# Mutating a minibinder against molybdenum cofactor biosynthesis protein B

The site on bacterial molybdenum cofactor biosynthesis protein B posed a mixed chemical problem: a β-strand edge needing hydrogen-bond partners lay between helices bearing both hydrophobic and charged side chains. A 66-residue minibinder met it with a strand and two helices of its own. All structures and binding effects described here were predicted by computation, and none was measured.

Target sequence: MEETSIDVILLNGGTGIAGRDVTVEVVDGLLDKGMPGFGEIFRMLSFTDDIGSAAILSRATAGVIKRTAVFAMPGSTGAVKLAMERLILPELNHVVNELKKDT

Starting binder: MTSKLAEAIKELAEEVPEDEVDEEARELVEELERYLEKLLLEIPYIRAEEDDDGSIVFIAAIRRRR

The two are predicted to dock like this:
């Protein structure tokens, strides 16, 4: 159903450093292209605006599978708010438009 | 993680899922809908996945309304 295909996949949780936290590894293994800036800026904002030095324990990753953007973020409410408000929503239409133009 | 999470991601990237919202994800859905309301986006799918270690990962699929 091409007219209603998924544009963005969000994953919430499983991004810490414990043995059970596998989301980042799974996502990174599936991406056609990475967006390493997402995790870099997420941790910067997490450090400055949310949890301070605890941000070194936070992992976040993003990238593209075919024509769908994928974002993985930590499970806490603060992390979701930060990622959505500061990074994902401001650029979402631009990202989706770029994926639909590009082959 | 085993193949369940990876398979879910791959399927969502290729096909439109049936609408599906787990009760466990209700609070996350409400939070995401507040963010997406202004941008004409919809969430046809959100599920809680439990990996083999008992960790919960929420997967939300989002599309732009046409």
């Amino acid at each position: 159903m091409e007219e209603t295909s998924i544009d963005v996949i969000l994953l919430n949780g499983g991004t810490g450093i414990a043995g059970r936290d596998v989301t980042v590894e799974v996502v990174d293994g599936l991406l056609d292209k990475g967006m390493p800036g997402f995790g870099e800026i997420f941790r910067m904002l997490s450090f400055t605006d949310d949890i301070g030095s605890a941000a070194i324990l936070s992992r976040a990753t993003a990238g593209v599978i075919k024509r769908t953007a994928v974002f993985a973020m930590p499970g806490s409410t603060g992390a979701v708010k930060l990622a959505m408000e500061r990074l994902i929503l401001p650029e979402l239409n631009h990202v989706v438009n770029e994926l639909k133009k590009d082959t | 993680m085993t193949s369940k999470l990876a398979e879910a991601i791959k399927e969502l990237a290729e096909e439109v899922p049936e609408d599906e919202v787990d009760e466990e994800a209700r609070e996350l859905v409400e939070e995401l809908e507040r963010y997406l309301e202004k941008l004409l986006l919809e969430i046809p799918y959100i599920r809680a996945e439990e990996d083999d270690d008992g960790s919960i990962v929420f997967i939300a699929a989002i599309r732009r309304r046409r």

Each step mutated the best design so far and was compared with it. Residues belong to the binder unless labelled as the target's.

## 1. Val16 to Ala

Val16, in a loop, rested against target Thr4. Shortening it made little predicted difference, and the mutation was dropped. Ala16 had no lasting contact, suggesting that the one it replaced was dispensable.

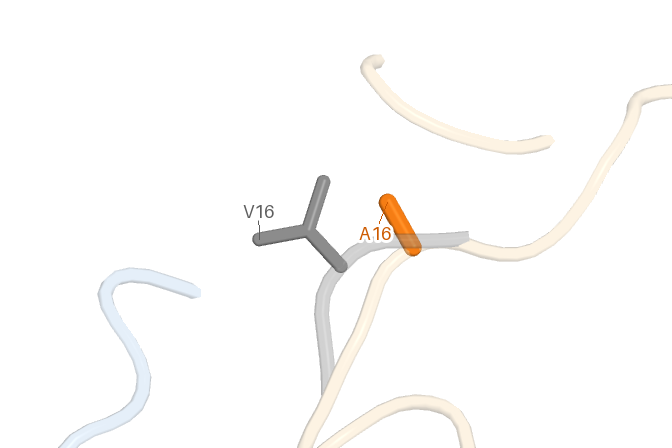
Val16 to Ala, with the old binder overlaid on the new pose and no target residue near enough to draw; close-ups show old side chains gray, new ones orange and target residues blue. The close-ups each come from a single predicted structure, whose polar contacts are dashed; only those that persist from model to model count as bonds in the text.

## 2. Leu12 to Phe and Leu28 to Phe

Leu12 in the first helix lay against target Ile9, while Leu28 in the second grazed target Asn12 and Val80. The pair was disfavored by the calculation and discarded. No reliable binding arrangement emerged; either ring may have been too bulky.

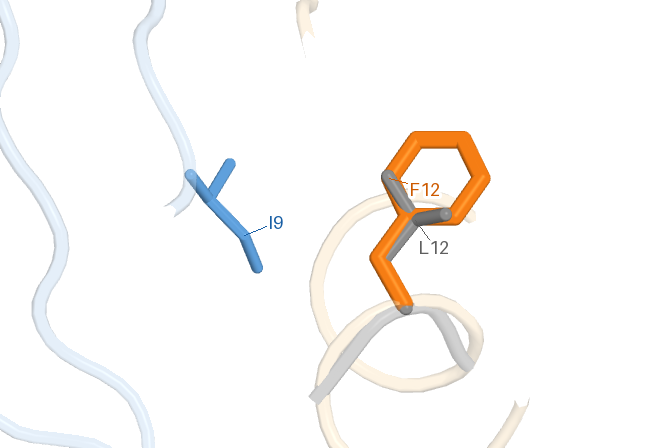
Leu12 to Phe, shown with target Ile9.

## 3. Lys10 to Thr

Lys10, in the first helix, leaned on target Leu30. The predicted effect was neutral, so lysine stayed. Thr10 hardly reached that leucine, and new strand contacts may have offset others lost along the helix.

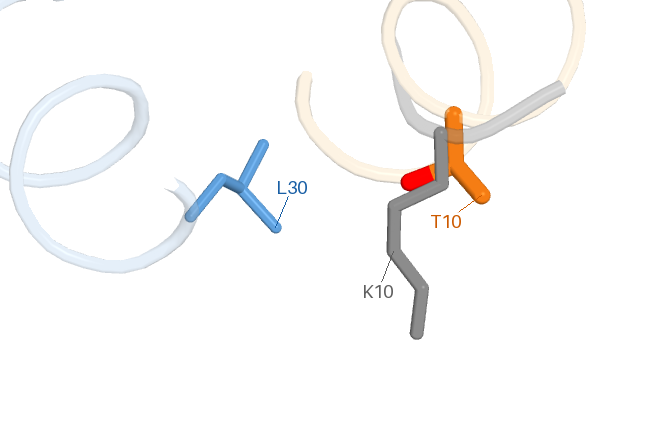
Lys10 to Thr, shown with target Leu30.

## 4. Leu28 to Thr

Leu28 only brushed target Asn12 and Val80. The modelled interface was about as good with threonine, which was not retained. Thr28 made no persistent contact, implying that the leucine contributed little directly.

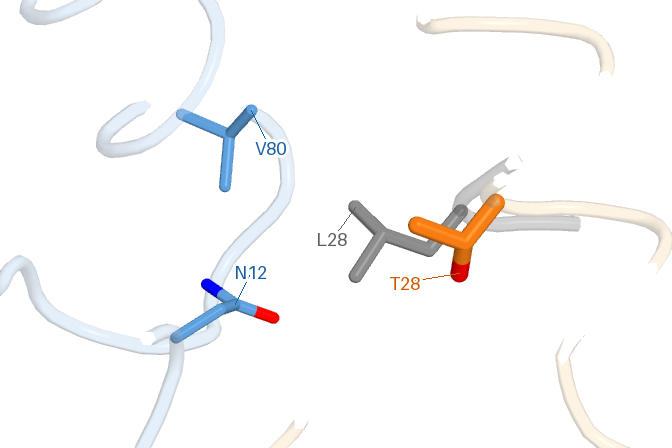
Leu28 to Thr, shown with target Asn12 and Val80.

## 5. Met1 to His and Ile62 to Val

Met1 had no stable contact. Ile62, in the binding strand, formed backbone hydrogen bonds with target Asp7 and Val8 and packed against target Leu10. The pair gave a predicted gain and was carried forward.

His1 also stayed free, whereas Val62 kept the existing interactions and added packing against target Val8. Valine suits β-strands and may have seated this one better, although neither mutation was tested alone.

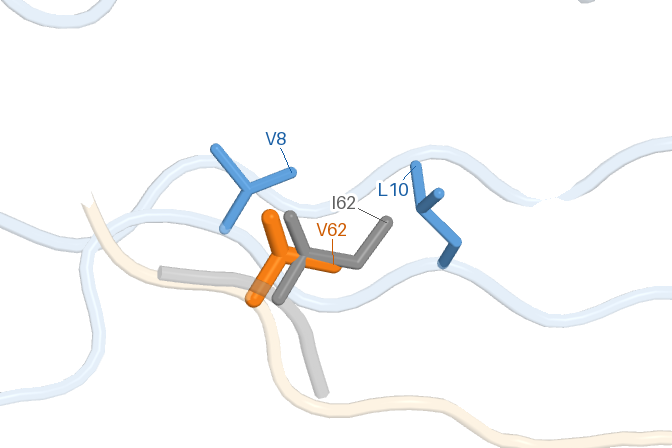
Ile62 to Val, shown with target Val8 and Leu10.

## 6. Phe58 to Leu

Phe58, in the same strand, covered target Leu10, Leu11, Asn12 and Val80 and hydrogen-bonded to that asparagine through its backbone. The modelled interface deteriorated, and the mutation was rejected. Leu58 kept the backbone pairing but lost the packing, probably because it could not span the surface covered by the flat ring.

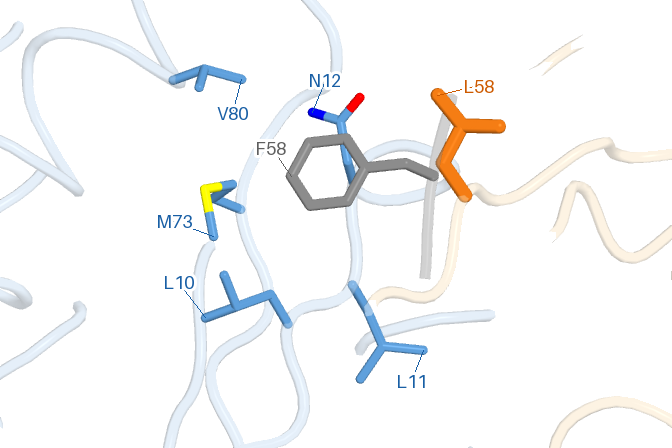
Phe58 to Leu, shown with target Leu10, Leu11, Asn12, Met73 and Val80.

## 7. Tyr35 to Trp and Leu41 to Met

Tyr35 in the second helix touched target Leu89, and Leu41 in the following loop touched target Leu92. The calculation favored the pair, which became the best design so far.

Trp35 spread across target Val80, Lys81, Met84, Glu85 and Leu89, while Met41 reached target Leu92 and Asn93. A broad indole can cover both hydrophobic residues and the carbon stems of charged ones, which plausibly helped, but the two contributions were not separated.

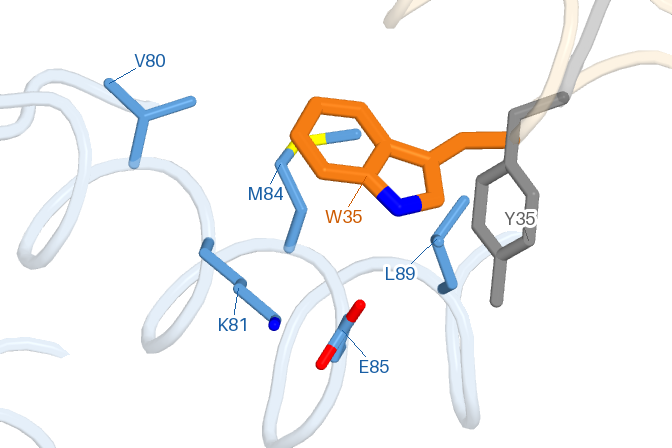
Tyr35 to Trp, shown with target Val80, Lys81, Met84, Glu85 and Leu89.

## 8. Val16 to Arg and Ile56 to Leu

Val16 contacted target Thr4, and Ile56 in the strand skimmed target Asn12 and Gly13. There was no clear predicted gain or loss, and neither mutation was kept. Both replacements reproduced the old contacts, again suggesting tolerance at position 16.

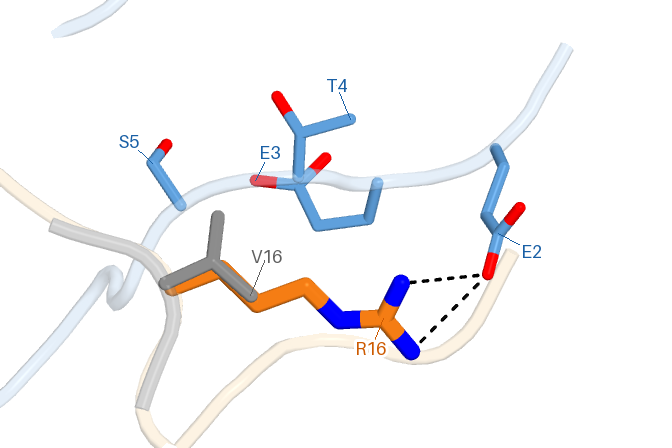
Val16 to Arg, shown with target Glu2, Glu3, Thr4 and Ser5.

## 9. Phe58 to His and Arg63 to Ile

In the best design so far, Phe58's steady contact was its backbone pairing with target Asn12. Arg63, just beyond the strand, lay against target Thr4 and hydrogen-bonded to its backbone. The predicted effect was negative, so both original residues stayed.

His58 preserved the pairing, while Ile63 shifted to target Ile6 without the hydrogen bond. That loss, or a more polar ring near hydrophobic target residues, could have been responsible.

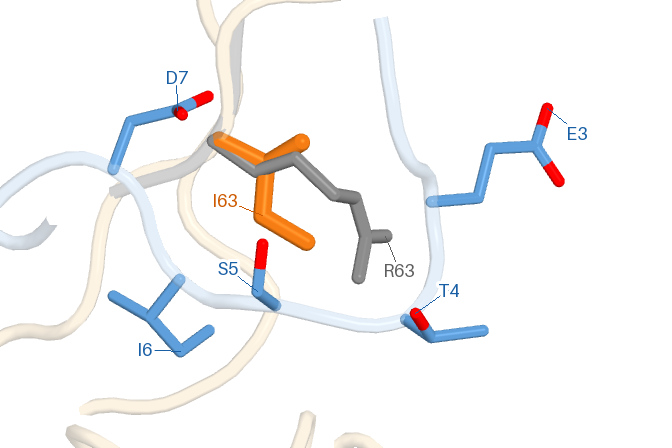
Arg63 to Ile, shown with target residues Glu3 through Asp7.

## 10. Gly54 to Trp and Phe58 to Lys

Gly54 lightly touched target Arg20, and Phe58 paired with target Asn12. A large predicted loss followed, and the variant was discarded. It could not be placed dependably on the target. A charge at position 58 or new bulk at position 54 may have disturbed the strand.

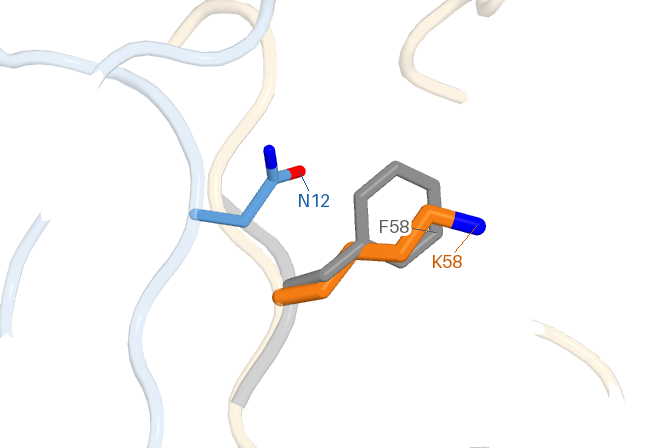
Phe58 to Lys, shown with target Asn12.

## 11. Glu14 to Ile and Phe58 to Asn

Glu14 in the first helix formed a salt bridge with target Lys66, and Phe58 was backbone-bonded to target Asn12. The calculation strongly disfavored the pair, which was dropped. The binding geometry became uncertain. Isoleucine cannot form a salt bridge and asparagine offers little hydrophobic surface, so either could have contributed.

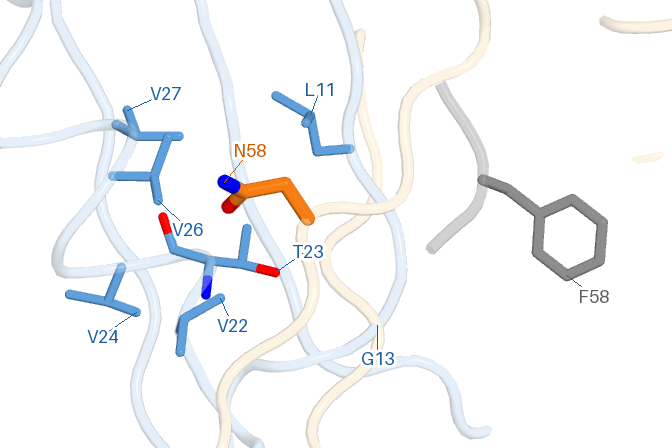
Phe58 to Asn, overlaid on the earlier design's pose, with target Leu11, Gly13, Val22, Thr23, Val24, Val26 and Val27.

## 12. Met41 to Asp

Met41 lay across target Leu92 and Asn93. The modelled interface deteriorated sharply, and methionine was retained. No trustworthy complex was obtained, probably because a short, charged carboxylate is costly to desolvate against a leucine.

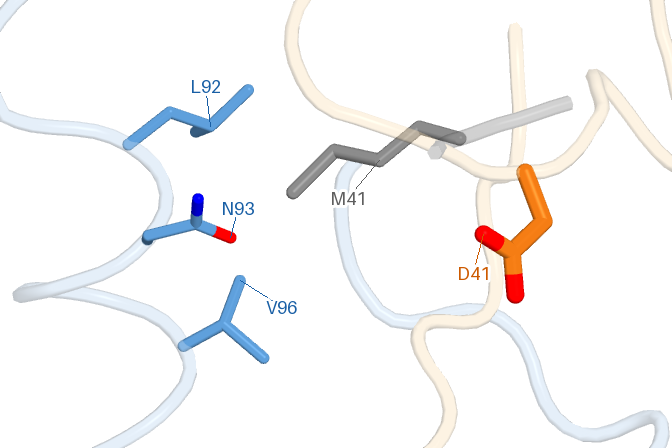
Met41 to Asp, overlaid on the earlier design's pose, with target Leu92, Asn93 and Val96.

## 13. Ile9 to Val

Ile9, in the first helix, packed against target Leu11 and Leu30. The predicted effect was positive, and the mutation was adopted.

Val9 kept only the contact with target Leu30. Elsewhere, Leu39 regained target Leu89 and the Ile56 backbone bonded to target Asn12, but other packing disappeared and Glu31 approached the like-charged target Glu85. The smaller residue may have let the binder settle differently; the contacts alone did not explain the result.

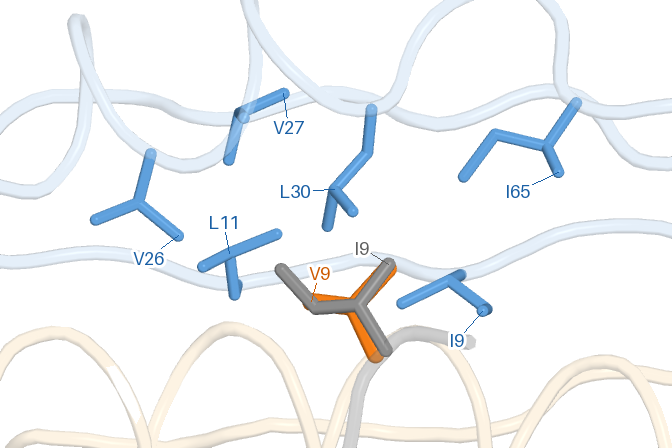
Ile9 to Val, shown with target Ile9, Leu11, Val26, Val27, Leu30 and Ile65.

## 14. Ala6 to Tyr and Trp35 to Phe

Ala6 in the first helix sat against target Leu30, while Trp35 covered target Lys81, Met84, Glu85 and Leu89. The predicted loss was large, and both mutations were rejected. Tyr6 held no steady contact, and Phe35 no longer reached target Lys81. Excess bulk at one position, reduced coverage at the other, or both may have been the cause.

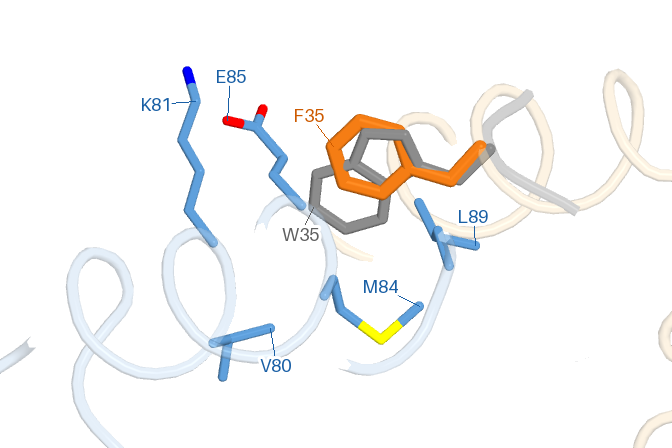
Trp35 to Phe, shown with target Val80, Lys81, Met84, Glu85 and Leu89.

## 15. Ser3 to Asn

Ser3, early in the first helix, did not consistently touch the target. The calculation was indifferent to the mutation, so serine stayed. Asn3 also remained unengaged, as expected for a polar exchange outside the interface.

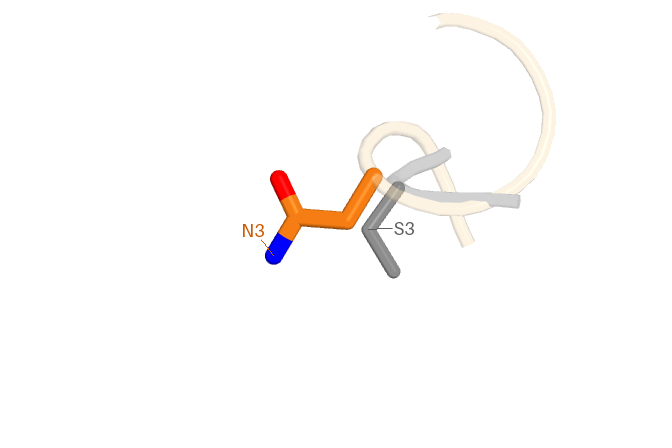
Ser3 to Asn, with no target residue near enough to draw.

## 16. Trp35 to Arg and Phe58 to Leu

Trp35 spanned target Lys81, Met84, Glu85 and Leu89, and Phe58 covered target Leu10, Leu11, Asn12 and Val80. This combination was disfavored by the calculation and set aside.

Arg35 formed a salt bridge with target Glu85 but kept packing only against target Leu89, while Leu58 retained just its backbone pairing. The new ion pair apparently did not compensate for removing both rings, although Leu58 alone had already given a predicted loss.

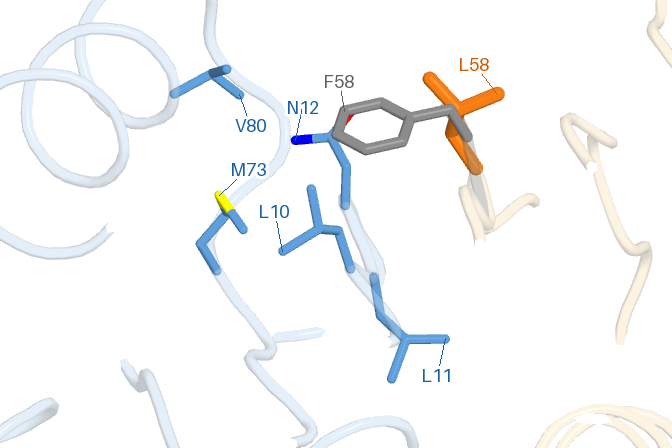
Phe58 to Leu, shown with target Leu10, Leu11, Asn12, Met73 and Val80.

## 17. Thr2 to Phe, Ala13 to Phe, Met41 to Phe and Ile56 to Leu

In the first helix, Thr2 touched target Val26, and Ala13 just reached target Ile9 and Thr68. Met41 rested on target Leu92 and Asn93, and the Ile56 backbone bonded to target Asn12. The modelled interface improved, and all four mutations were kept.

Phe13 packed against target Ile9, Ile65 and Thr68, Phe41 extended its position's reach to target Val96, and Phe58 gained target Met73. Phe2 and Leu56 preserved their predecessors' contacts. Fuller hydrophobic coverage was a likely reason, but no single mutation could be credited.

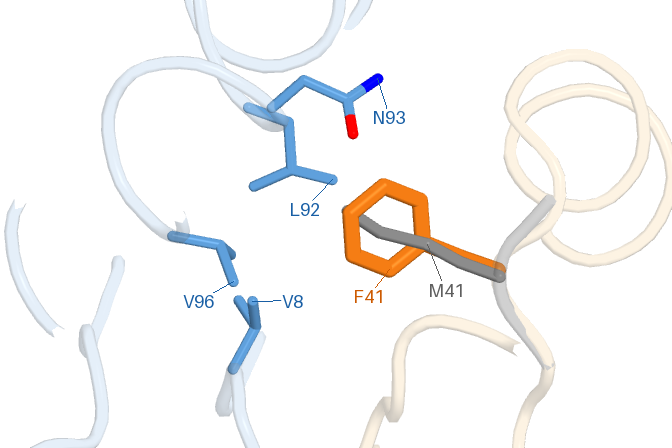
Met41 to Phe, shown with target Val8, Leu92, Asn93 and Val96.

## The resulting design

The best design overall combined steps 5, 7, 13 and 17. It showed a large predicted gain over the start, with a confidently modelled interface.

Final binder: HFSKLAEAVKELFEEVPEDEVDEEARELVEELERWLEKLLFEIPYIRAEEDDDGSLVFIAAVRRRR

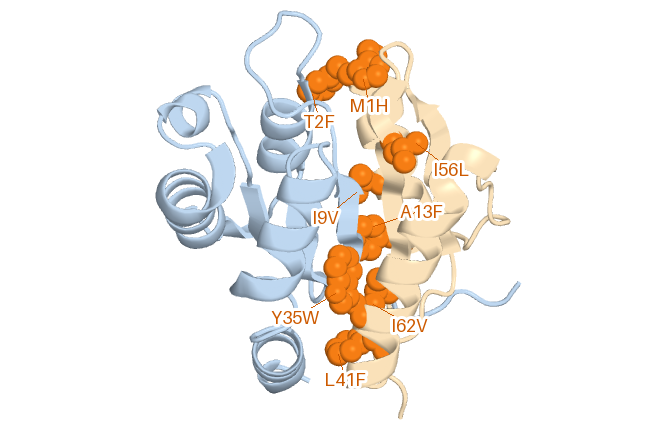
The final complex, with the target pale blue, the binder pale orange and side chains differing from the start as orange spheres.

## What this target wants from a binder

The predictions favor a strand whose backbone at positions 58, 60 and 62 pairs with target Asn12, Leu10, Val8 and Asp7, flanked by hydrophobic packing. Phe58 was preferred, since every variant replacing it gave a predicted loss. On one side, the favored design placed Trp35 over the target helix around Met84 and Phe41 against target Leu92 and Val96. On the other, it set small Ala6 and Val9 against target Leu30, and Phe13 against target Ile9 and Ile65. Support for Ala6, Phe13, Trp35, Phe41 and Val62 came only from combined mutations.

The calculations argue against aspartate at position 41 and leucine at 58 and, less directly, against polar residues at 58, replacing Trp35, or adding rings at 6, 12, 28 and 54. Positions 3, 10 and 16 tolerated the substitutions tried without predicted benefit.